The target is a bacterial cytoplasmic protein, or possibly one domain of it. Its site is a mostly helical surface that mixes hydrophobic side chains with several glutamates, and the binder is an antibody Fv. All structures and binding outcomes here are in silico predictions from a model of the interface, not measurements.

Target sequence: MFDKRDLVRLANMKMPFGKYSGRVLIDLPEPYLLWFAKQGFPDGELGRLLALTLEMKIEGLEEVIRPLKGFSLDAQA

Starting design: VH: QVQLVQSGAEVKKPGASVKVSCKAFGYTLTYSSIHWVRQAPGQGLEWVGWIYFYIGYTNYAQKFQGRVTMTRDTSISTAYMELSRLRSDDTAVYYCARASKDHYAMDIWGQGTMVTVSS VL: DIQMTQSPSSVSASVGDRVTIACRASESVLNYLNWYQQRPGKAPQLLIYAASSLQSGVPSRFSGSGSGTDFTLTINSLQPEDFATYYCQQRKSFQRTFGGGTKLEIK

Predicted structure:
């Protein structure tokens, strides 16, 4: 069972580096995510969310994430 | 012809393990998920889990977590399901099924493998 | 786990009849709902995916409707080959679950 806050993160957090820097995580191409799965995801929250992004794409559940674009978890920031 | 062919029937004693194979003919499984679904005699369908063929990523039904292992061999287009610490209530036909990337539903099914667990 | 409840558990009908089978989810599955047909002694076959989309090769007398928690499979003009058990299955959760099945008997 995934944290609902993580779904909002997938819809809004941007890739901080690489070929797709600035792209929202759920919009990253599956082949790019599969590349990470083969060599290892980054440590920490980014790696965890990239793995979850891949899992949502493998399961065909991206449409669960799409309505969450534009939502914010951080009212202070 | 596109099909999934499963290994033959197995008779096992409680406490043993069984490994069922599922080989694809007529298509490539690379970006496919292979699901395993079982059916006890006279009962409905029960989802066991799946494996994503490309990277070997798996998800198991909670009921089977710790007792089931799904693997694959990409060189021979074959998926495997191993169920350990068998009990009499594991007696069932075990199906493999391919999920299409187009709609993620189980659209091609193997013929089923009867696994009988008896003391 | 999302529980799927089918009704009725069995139904008898005549060739040419219209038959309706219901499926209810314990929580919303949006449109992530599939229907399968299983003829006696055979593996299941996909009929409908995404609640209402007909799988290739499935006769147009089959249709699916609903979203969220309440879904219906309809068979218009029942044929002898439609004698089978029908299962709904949700895939909104990583934990796939099937309904208990509806056995359709042809009179």
């Amino acid at each position: 069972m995934f944290d609902k806050r993580d779904l909002v993160r997938l819809a809004n957090m941007k890739m901080p580096f690489g070929k797709y820097s600035g792209r929202v995580l759920i919009d990253l191409p599956e082949p790019y995510l599969l590349w990470f799965a083969k060599q290892g995801f980054p440590d920490g929250e980014l790696g965890r969310l990239l793995a979850l992004t891949l899992e949502m794409k493998i399961e065909g559940l991206e449409e669960v994430i799409r309505p969450l674009k534009g939502f914010s978890l951080d009212a202070q920031a | 012809q596109v099909q999934l062919v499963q290994s033959g029937a197995e008779v096992k004693k409680p406490g043993a393990s069984v490994k069922v194979s599922c080989k694809a003919f007529g298509y490539t499984l690379t970006y496919s998920s292979i699901h395993w679904v079982r059916q006890a005699p006279g009962q409905g369908l029960e989802w066991v889990g799946w494996i994503y063929f490309y990277i070997g990523y798996t998800n198991y039904a909670q009921k089977f977590q710790g007792r089931v292992t799904m693997t694959r061999d990409t060189s021979i287009s074959t998926a495997y399901m191993e169920l350990s610490r068998l009990r009499s209530d594991d007696t069932a036909v075990y199906y493999c099924a391919r999920a299409s990337k187009d709609h993620y539903a189980m659209d091609i099914w193997g013929q089923g493998t009867m696994v009988t667990v008896s003391s | 786990d999302i529980q799927m409840t089918q009704s009725p558990s069995s139904v008898s009908a005549s060739v040419g009849d219209r038959v309706t089978i219901a499926c209810r989810a314990s929580e919303s599955v949006l449109n992530y709902l599939n229907w399968y047909q299983q003829r006696p002694g055979k593996a299941p076959q996909l009929l409908i995916y995404a609640a209402s989309s007909l799988q290739s090769g499935v006769p147009s007398r089959f249709s699916g409707s609903g979203s969220g928690t309440d879904f219906t499979l309809t068979i218009n003009s029942l044929q002898p080959e439609d004698f089978a058990t029908y299962y709904c299955q949700q895939r909104k959760s990583f934990q796939r679950t099937f309904g208990g099945g509806t056995k359709l008997e042809i009179k």

Numbering is sequential along each chain, and binder residues are marked heavy or light. At the start, target Glu59 forms a salt bridge with light Arg96 and hydrogen bonds with heavy Trp50 and Asn59. Aromatic side chains from both chains cover the surrounding surface.

## Mutant 1

Heavy Y52F + heavy Y104W is far less likely to bind than the starting design, by the model. Heavy Tyr52 hydrogen bonds to target Glu30 and rests against Ile58, while heavy Tyr104 lies over target Glu59 and Gly60. The mutations remove a hydroxyl from the first and enlarge the ring of the second. The mutant cannot be placed reliably on the target, so the cause is unresolved.

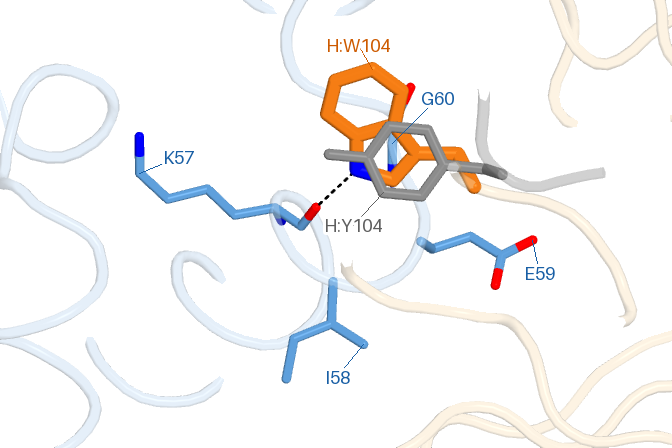
Heavy Y104W is shown with the old side chain in gray, the new one in orange, and target Lys57, Ile58, Glu59 and Gly60 in blue. In every panel, a dashed line is a polar contact in that particular model; some don't hold up in repeat predictions, and the text doesn't count them.

## Mutant 2

The model rates heavy Y104F + light R96Y less likely to bind than the start. Heavy 104 loses only its hydroxyl, whereas light 96 loses the charge that pairs with target Glu59. The missing salt bridge is a plausible cause, although there is no dependable structure to support this.

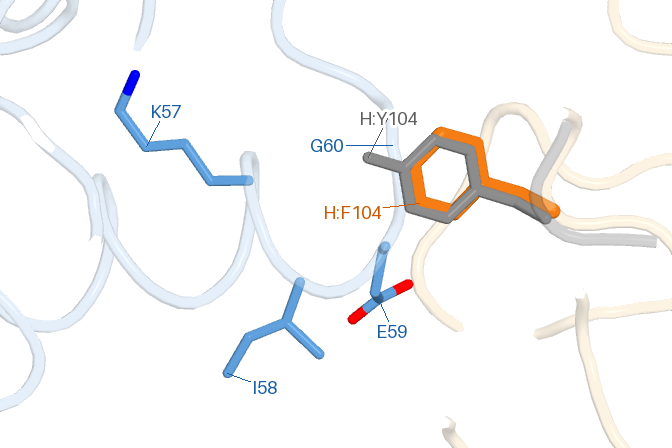
Heavy Y104F appears beside target Lys57, Ile58, Glu59 and Gly60.

## Mutant 3

With heavy Y104T + light F94N, predicted binding becomes much less likely. Light Phe94 normally sits among target Phe2, Glu55, Met56, Glu59 and Leu61. Both mutations exchange an aromatic ring for a small polar group, which probably removes packing around target Glu59. The new binding geometry is uncertain.

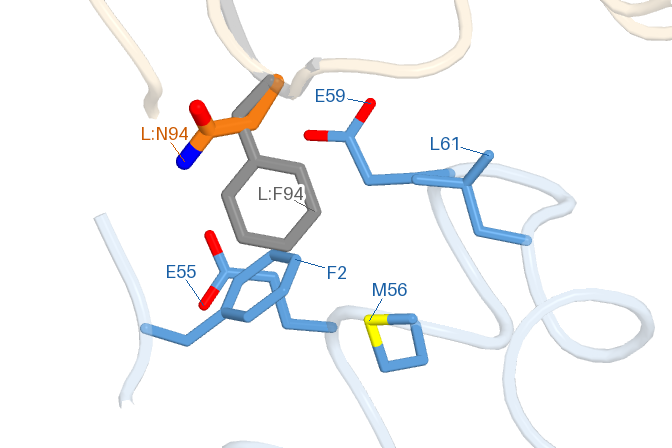
Light F94N is laid onto the earlier design's pose, near target Phe2, Met56 and Leu61.

## Mutant 4

Heavy Y104R + light F94Y is far less likely to bind in the model, which finds no convincing arrangement for it. Arginine replaces the ring over target Glu59 and Gly60 with a flexible charged chain, and tyrosine brings a hydroxyl to a partly hydrophobic patch. Either could disturb the fit.

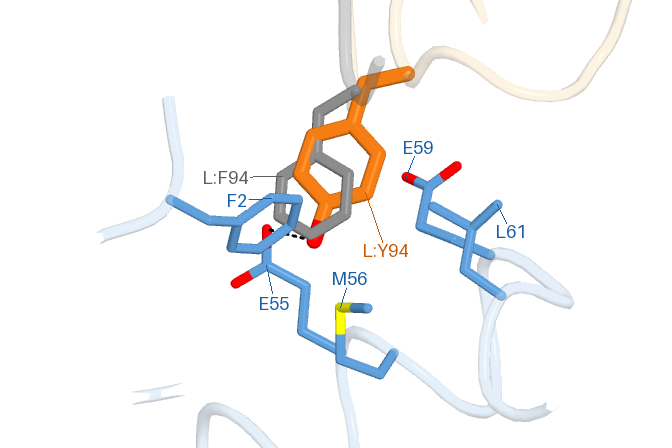
Light F94Y is drawn with target Phe2, Glu55, Met56, Glu59 and Leu61.

## Mutant 5

For light L30F + light Y32W, the computed likelihood of binding falls sharply. In the starting design, light Leu30 only grazes target Val64, and light Tyr32 lies against target Leu61 and Val64. Two larger side chains may crowd this region, though the modelled complex is too uncertain to show a clash.

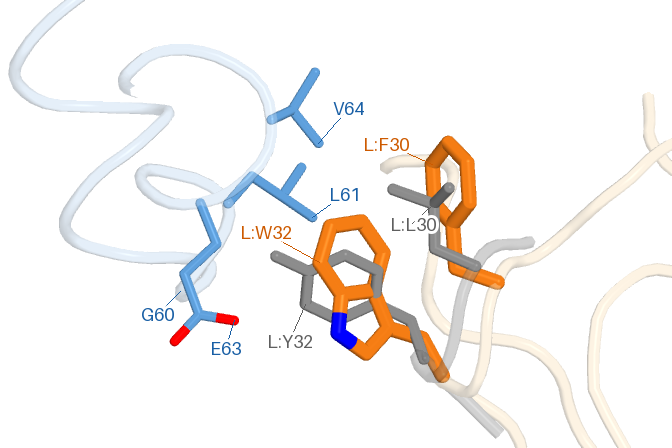
Light L30F + light Y32W is shown near target Gly60, Leu61, Glu63 and Val64.

## Mutant 6

Heavy Y52N + heavy Y57A is about as likely to bind as the start, by the model, and is not kept. Heavy Asn52 still touches target Ile58 but lacks the hydrogen bond to Glu30. Heavy Ala57 meets target Glu55, where the tyrosine only brushed Ile58. Nearby, heavy Ser33 replaces heavy Trp50 in hydrogen bonding to target Glu59, and heavy Ile55 shifts from target Leu34 to Leu54 and Ile58. These gains and losses appear to cancel.

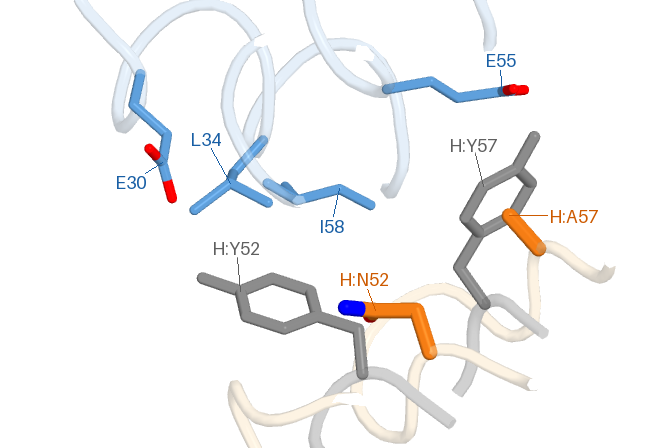
Heavy Y52N + heavy Y57A appears with target Glu30, Leu34, Glu55 and Ile58.

## Mutant 7

The model finds heavy Y52M + heavy Y54I much less likely to bind. The original rings cover target Ile58, Leu34 and Lys38, and they hydrogen bond to target Glu30 and Lys38. No reliable complex emerges without them. Since mutant 6 tolerates losing heavy Tyr52, suspicion falls on the loss of heavy Tyr54 or on a poor fit of methionine.

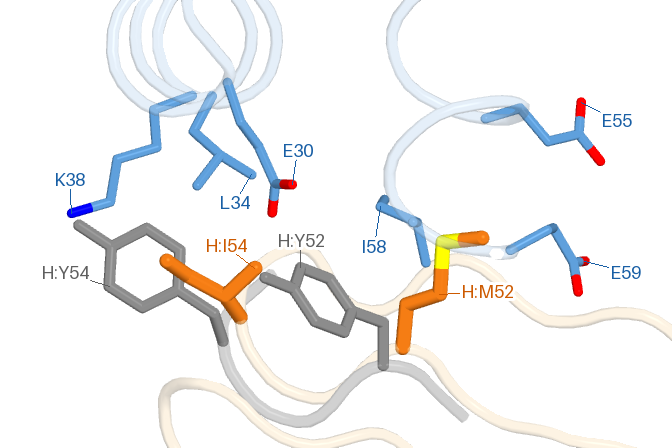
Heavy Y52M + heavy Y54I is laid onto the earlier design's pose, beside target Glu30, Leu34, Lys38 and Ile58.

## Mutant 8

Heavy W50H + light R96N makes binding far less likely by prediction, and the starting design remains the current lead. Heavy Trp50 covers target Ile58 and hydrogen bonds to Glu59, the same glutamate that light Arg96 pairs with. The mutant's placement is unclear, but shorter, largely neutral replacements probably leave that carboxylate short of partners.

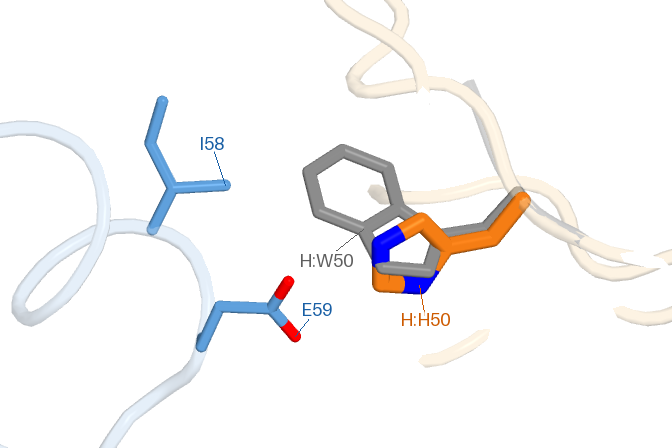
Heavy W50H is superimposed on the earlier design's pose, with target Ile58 and Glu59.

## Mutant 9

Heavy Y57R + light Y32F is more likely to bind, by the model, and becomes the current lead. Heavy Arg57 replaces a marginal contact with target Ile58 by a salt bridge to target Glu55. Light Phe32 retains the packing against target Leu61 and Val64 and also reaches Glu63. The added charge pair and the broader ring contact may both contribute, but their effects are not separated.

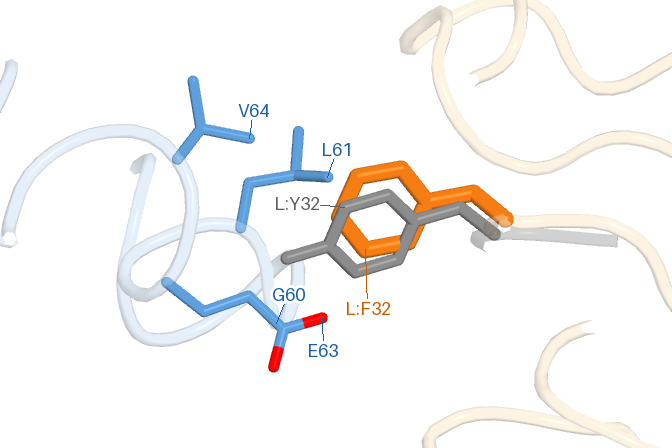
Light Y32F is drawn with target Gly60, Leu61, Glu63 and Val64.

## Mutant 10

Relative to the new lead, heavy K101E + heavy Y104H is predicted to be less likely to bind. Heavy Lys101 forms a salt bridge with target Glu30, whereas the glutamate has no stable contact and may be repelled. Heavy His104 stays over target Glu59 and Gly60 and adds a hydrogen bond to the Ile58 backbone, but light Arg91 loses its bond to target Gly60. Extra packing elsewhere apparently fails to compensate.

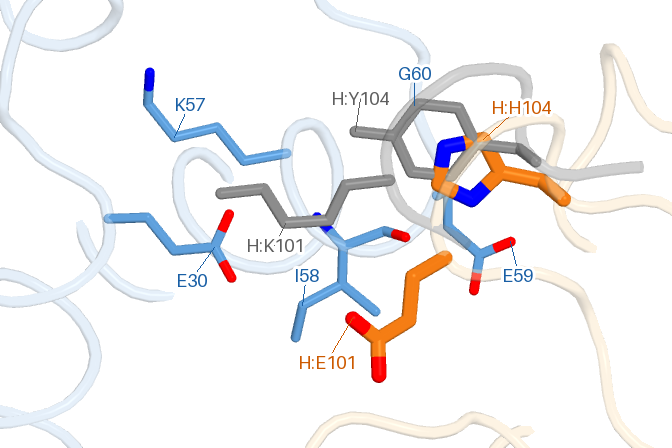
Heavy K101E + heavy Y104H is shown with target Glu30, Ile58, Glu59 and Gly60.

## Mutant 11

With heavy I55V + light R96K, the model judges binding more likely, and both mutations are carried forward. Heavy Val55 touches target Leu34 and Lys38 as the isoleucine does, and light Lys96 preserves the salt bridge to target Glu59. Heavy Tyr52 gains contact with target Leu34, and light Phe94 with target Met56. The smaller side chains may let their neighbors settle closer.

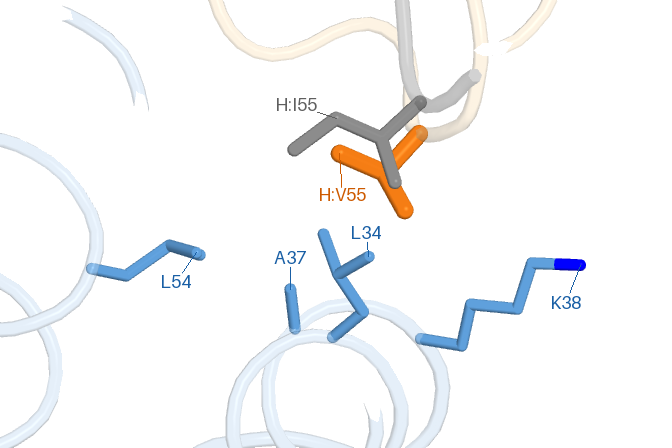
Heavy I55V appears among target Leu34, Ala37, Lys38 and Leu54.

## Mutant 12

Heavy K101Y + light F94L is far less likely to bind than the current lead, according to the model. Heavy Lys101 engages both target Glu30 and the Lys57 backbone, and light Phe94 spans a patch that now includes target Leu52. Tyrosine cannot supply the charge, and leucine offers less surface than the ring. The resulting contacts cannot be assigned with confidence.

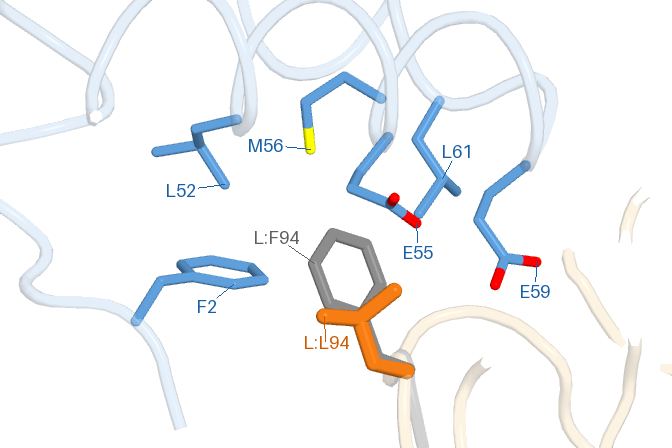
Light F94L is laid onto the earlier design's pose, among target Phe2, Leu52, Met56 and Leu61.

## Mutant 13

Heavy K101G + light F94L also leaves modelled binding much less likely, with no trustworthy structure. Glycine removes the side chain that reaches target Glu30 and may loosen the loop. This mutant and the previous one both lose heavy Lys101 and light Phe94, so neither reveals which loss matters more.

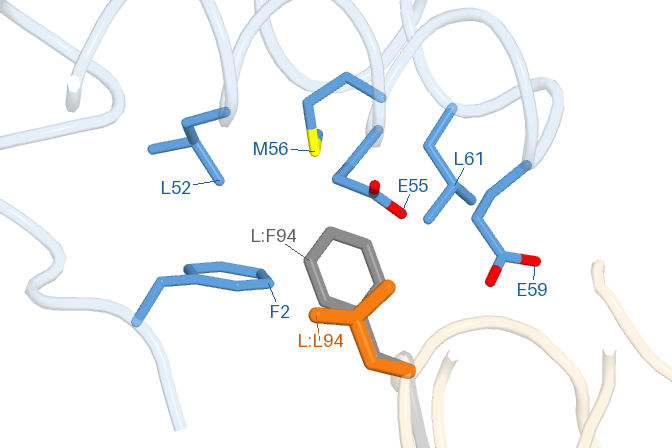
Light F94L is superimposed on the earlier design's pose, with target Phe2, Leu52, Glu55, Met56, Glu59 and Leu61.

## Mutant 14

By the model, heavy Y54F + light F32W is far less likely to bind. Heavy Phe54 still lies against target Leu34 and Lys38, and light Trp32 against target Leu61, Glu63 and Val64, so the contacts do not explain the drop. Light Trp32 also occurs in mutant 5, which hints that it is too bulky, but it is paired with another mutation both times.

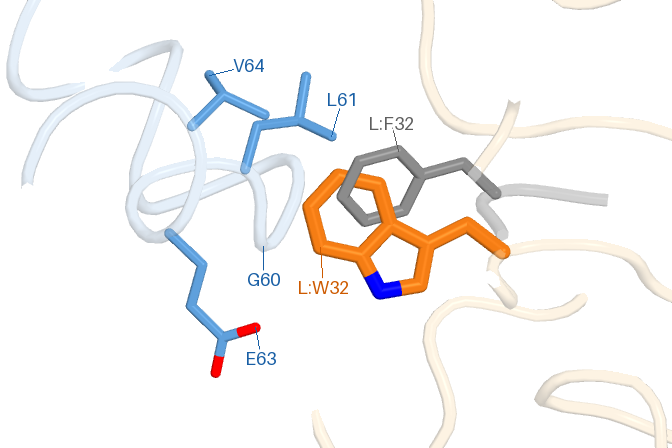
Light F32W is drawn beside target Gly60, Leu61, Glu63 and Val64.

## Mutant 15

Heavy A99S + light K92L is computed to be more likely to bind and becomes the current lead. Heavy 99 has no consistent target contact as either residue. Light Lys92 only skims target Leu61, while the leucine lightly touches target Met1, Phe2, Leu61 and Val64. A nonpolar side chain plausibly suits this hydrophobic group better, although such faint contacts are at most a partial explanation.

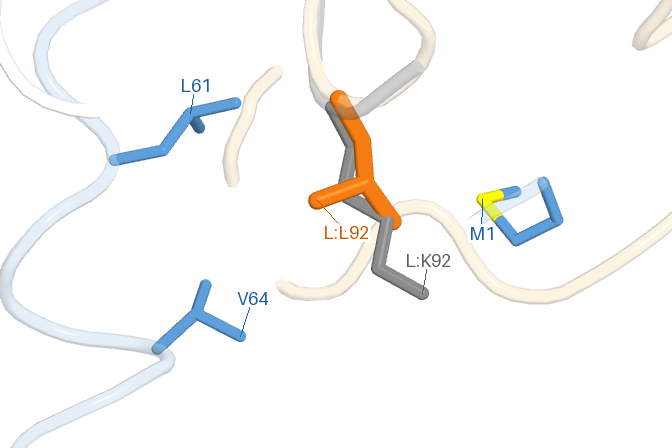
Light K92L appears with target Met1, Leu61 and Val64.

## Mutant 16

Heavy Y52R + light R91L is much less likely to bind in the model and is not kept. The binder adopts a different pose, in which heavy 52 leaves target Glu30, Leu34 and Ile58 to bond with the Glu59 backbone and lie against Gly60 and Leu61. Light Leu91 cannot reproduce the arginine's hydrogen bonds to the backbone of target Glu59 and Gly60, and it makes no lasting contact. Losing these anchors may allow the shift.

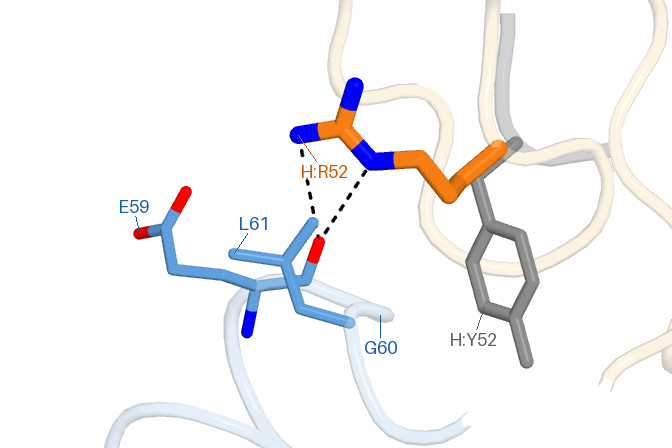
Heavy Y52R is shown with the old binder laid onto the new pose, near target Glu59, Gly60 and Leu61.

## The resulting design

The best design is mutant 15, which carries heavy I55V + Y57R + A99S and light Y32F + K92L + R96K. By the model, it is far more likely to bind than the start, and its interface is predicted with confidence.

Final design: VH: QVQLVQSGAEVKKPGASVKVSCKAFGYTLTYSSIHWVRQAPGQGLEWVGWIYFYVGRTNYAQKFQGRVTMTRDTSISTAYMELSRLRSDDTAVYYCARSSKDHYAMDIWGQGTMVTVSS VL: DIQMTQSPSSVSASVGDRVTIACRASESVLNFLNWYQQRPGKAPQLLIYAASSLQSGVPSRFSGSGSGTDFTLTINSLQPEDFATYYCQQRLSFQKTFGGGTKLEIK

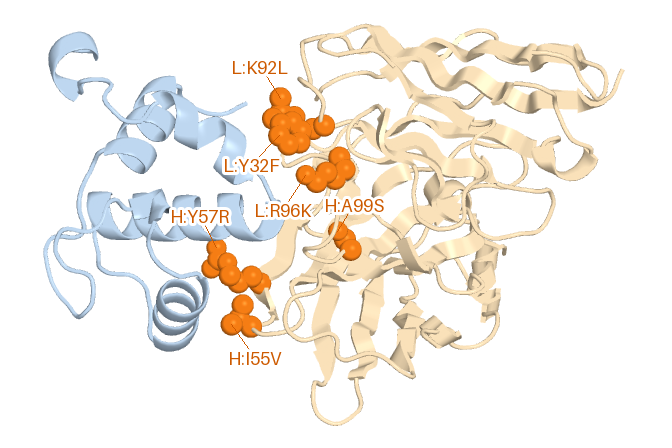
The whole final complex is shown with the target in pale blue, the binder in pale orange, and side chains that differ from the start as orange spheres.

## What the predictions favor

The predictions favor positive side chains opposite the target's glutamates: heavy Lys101 for Glu30, heavy Arg57 for Glu55, and lysine or arginine at light 96 for Glu59. Target Glu59 is the hub, also receiving a hydrogen bond from heavy Trp50, a backbone bond from light Arg91 and cover from heavy Tyr104.

Around these charges, they favor closely sized hydrophobic packing. Light Phe94 covers the patch around target Phe2, Met56 and Leu61, and light Phe32 meets target Leu61 and Val64, with light Leu92 at the margin. Heavy Tyr31, Tyr52, Tyr54 and Val55 gather around target Leu34.

Because every mutant carries two mutations, the cautions apply to combinations rather than to single residues. The predictions disfavor designs that remove the positive charge at heavy 101, light 91 or light 96, replace heavy Trp50, Tyr54 or Tyr104, substitute light Phe94, or enlarge light 32 to tryptophan.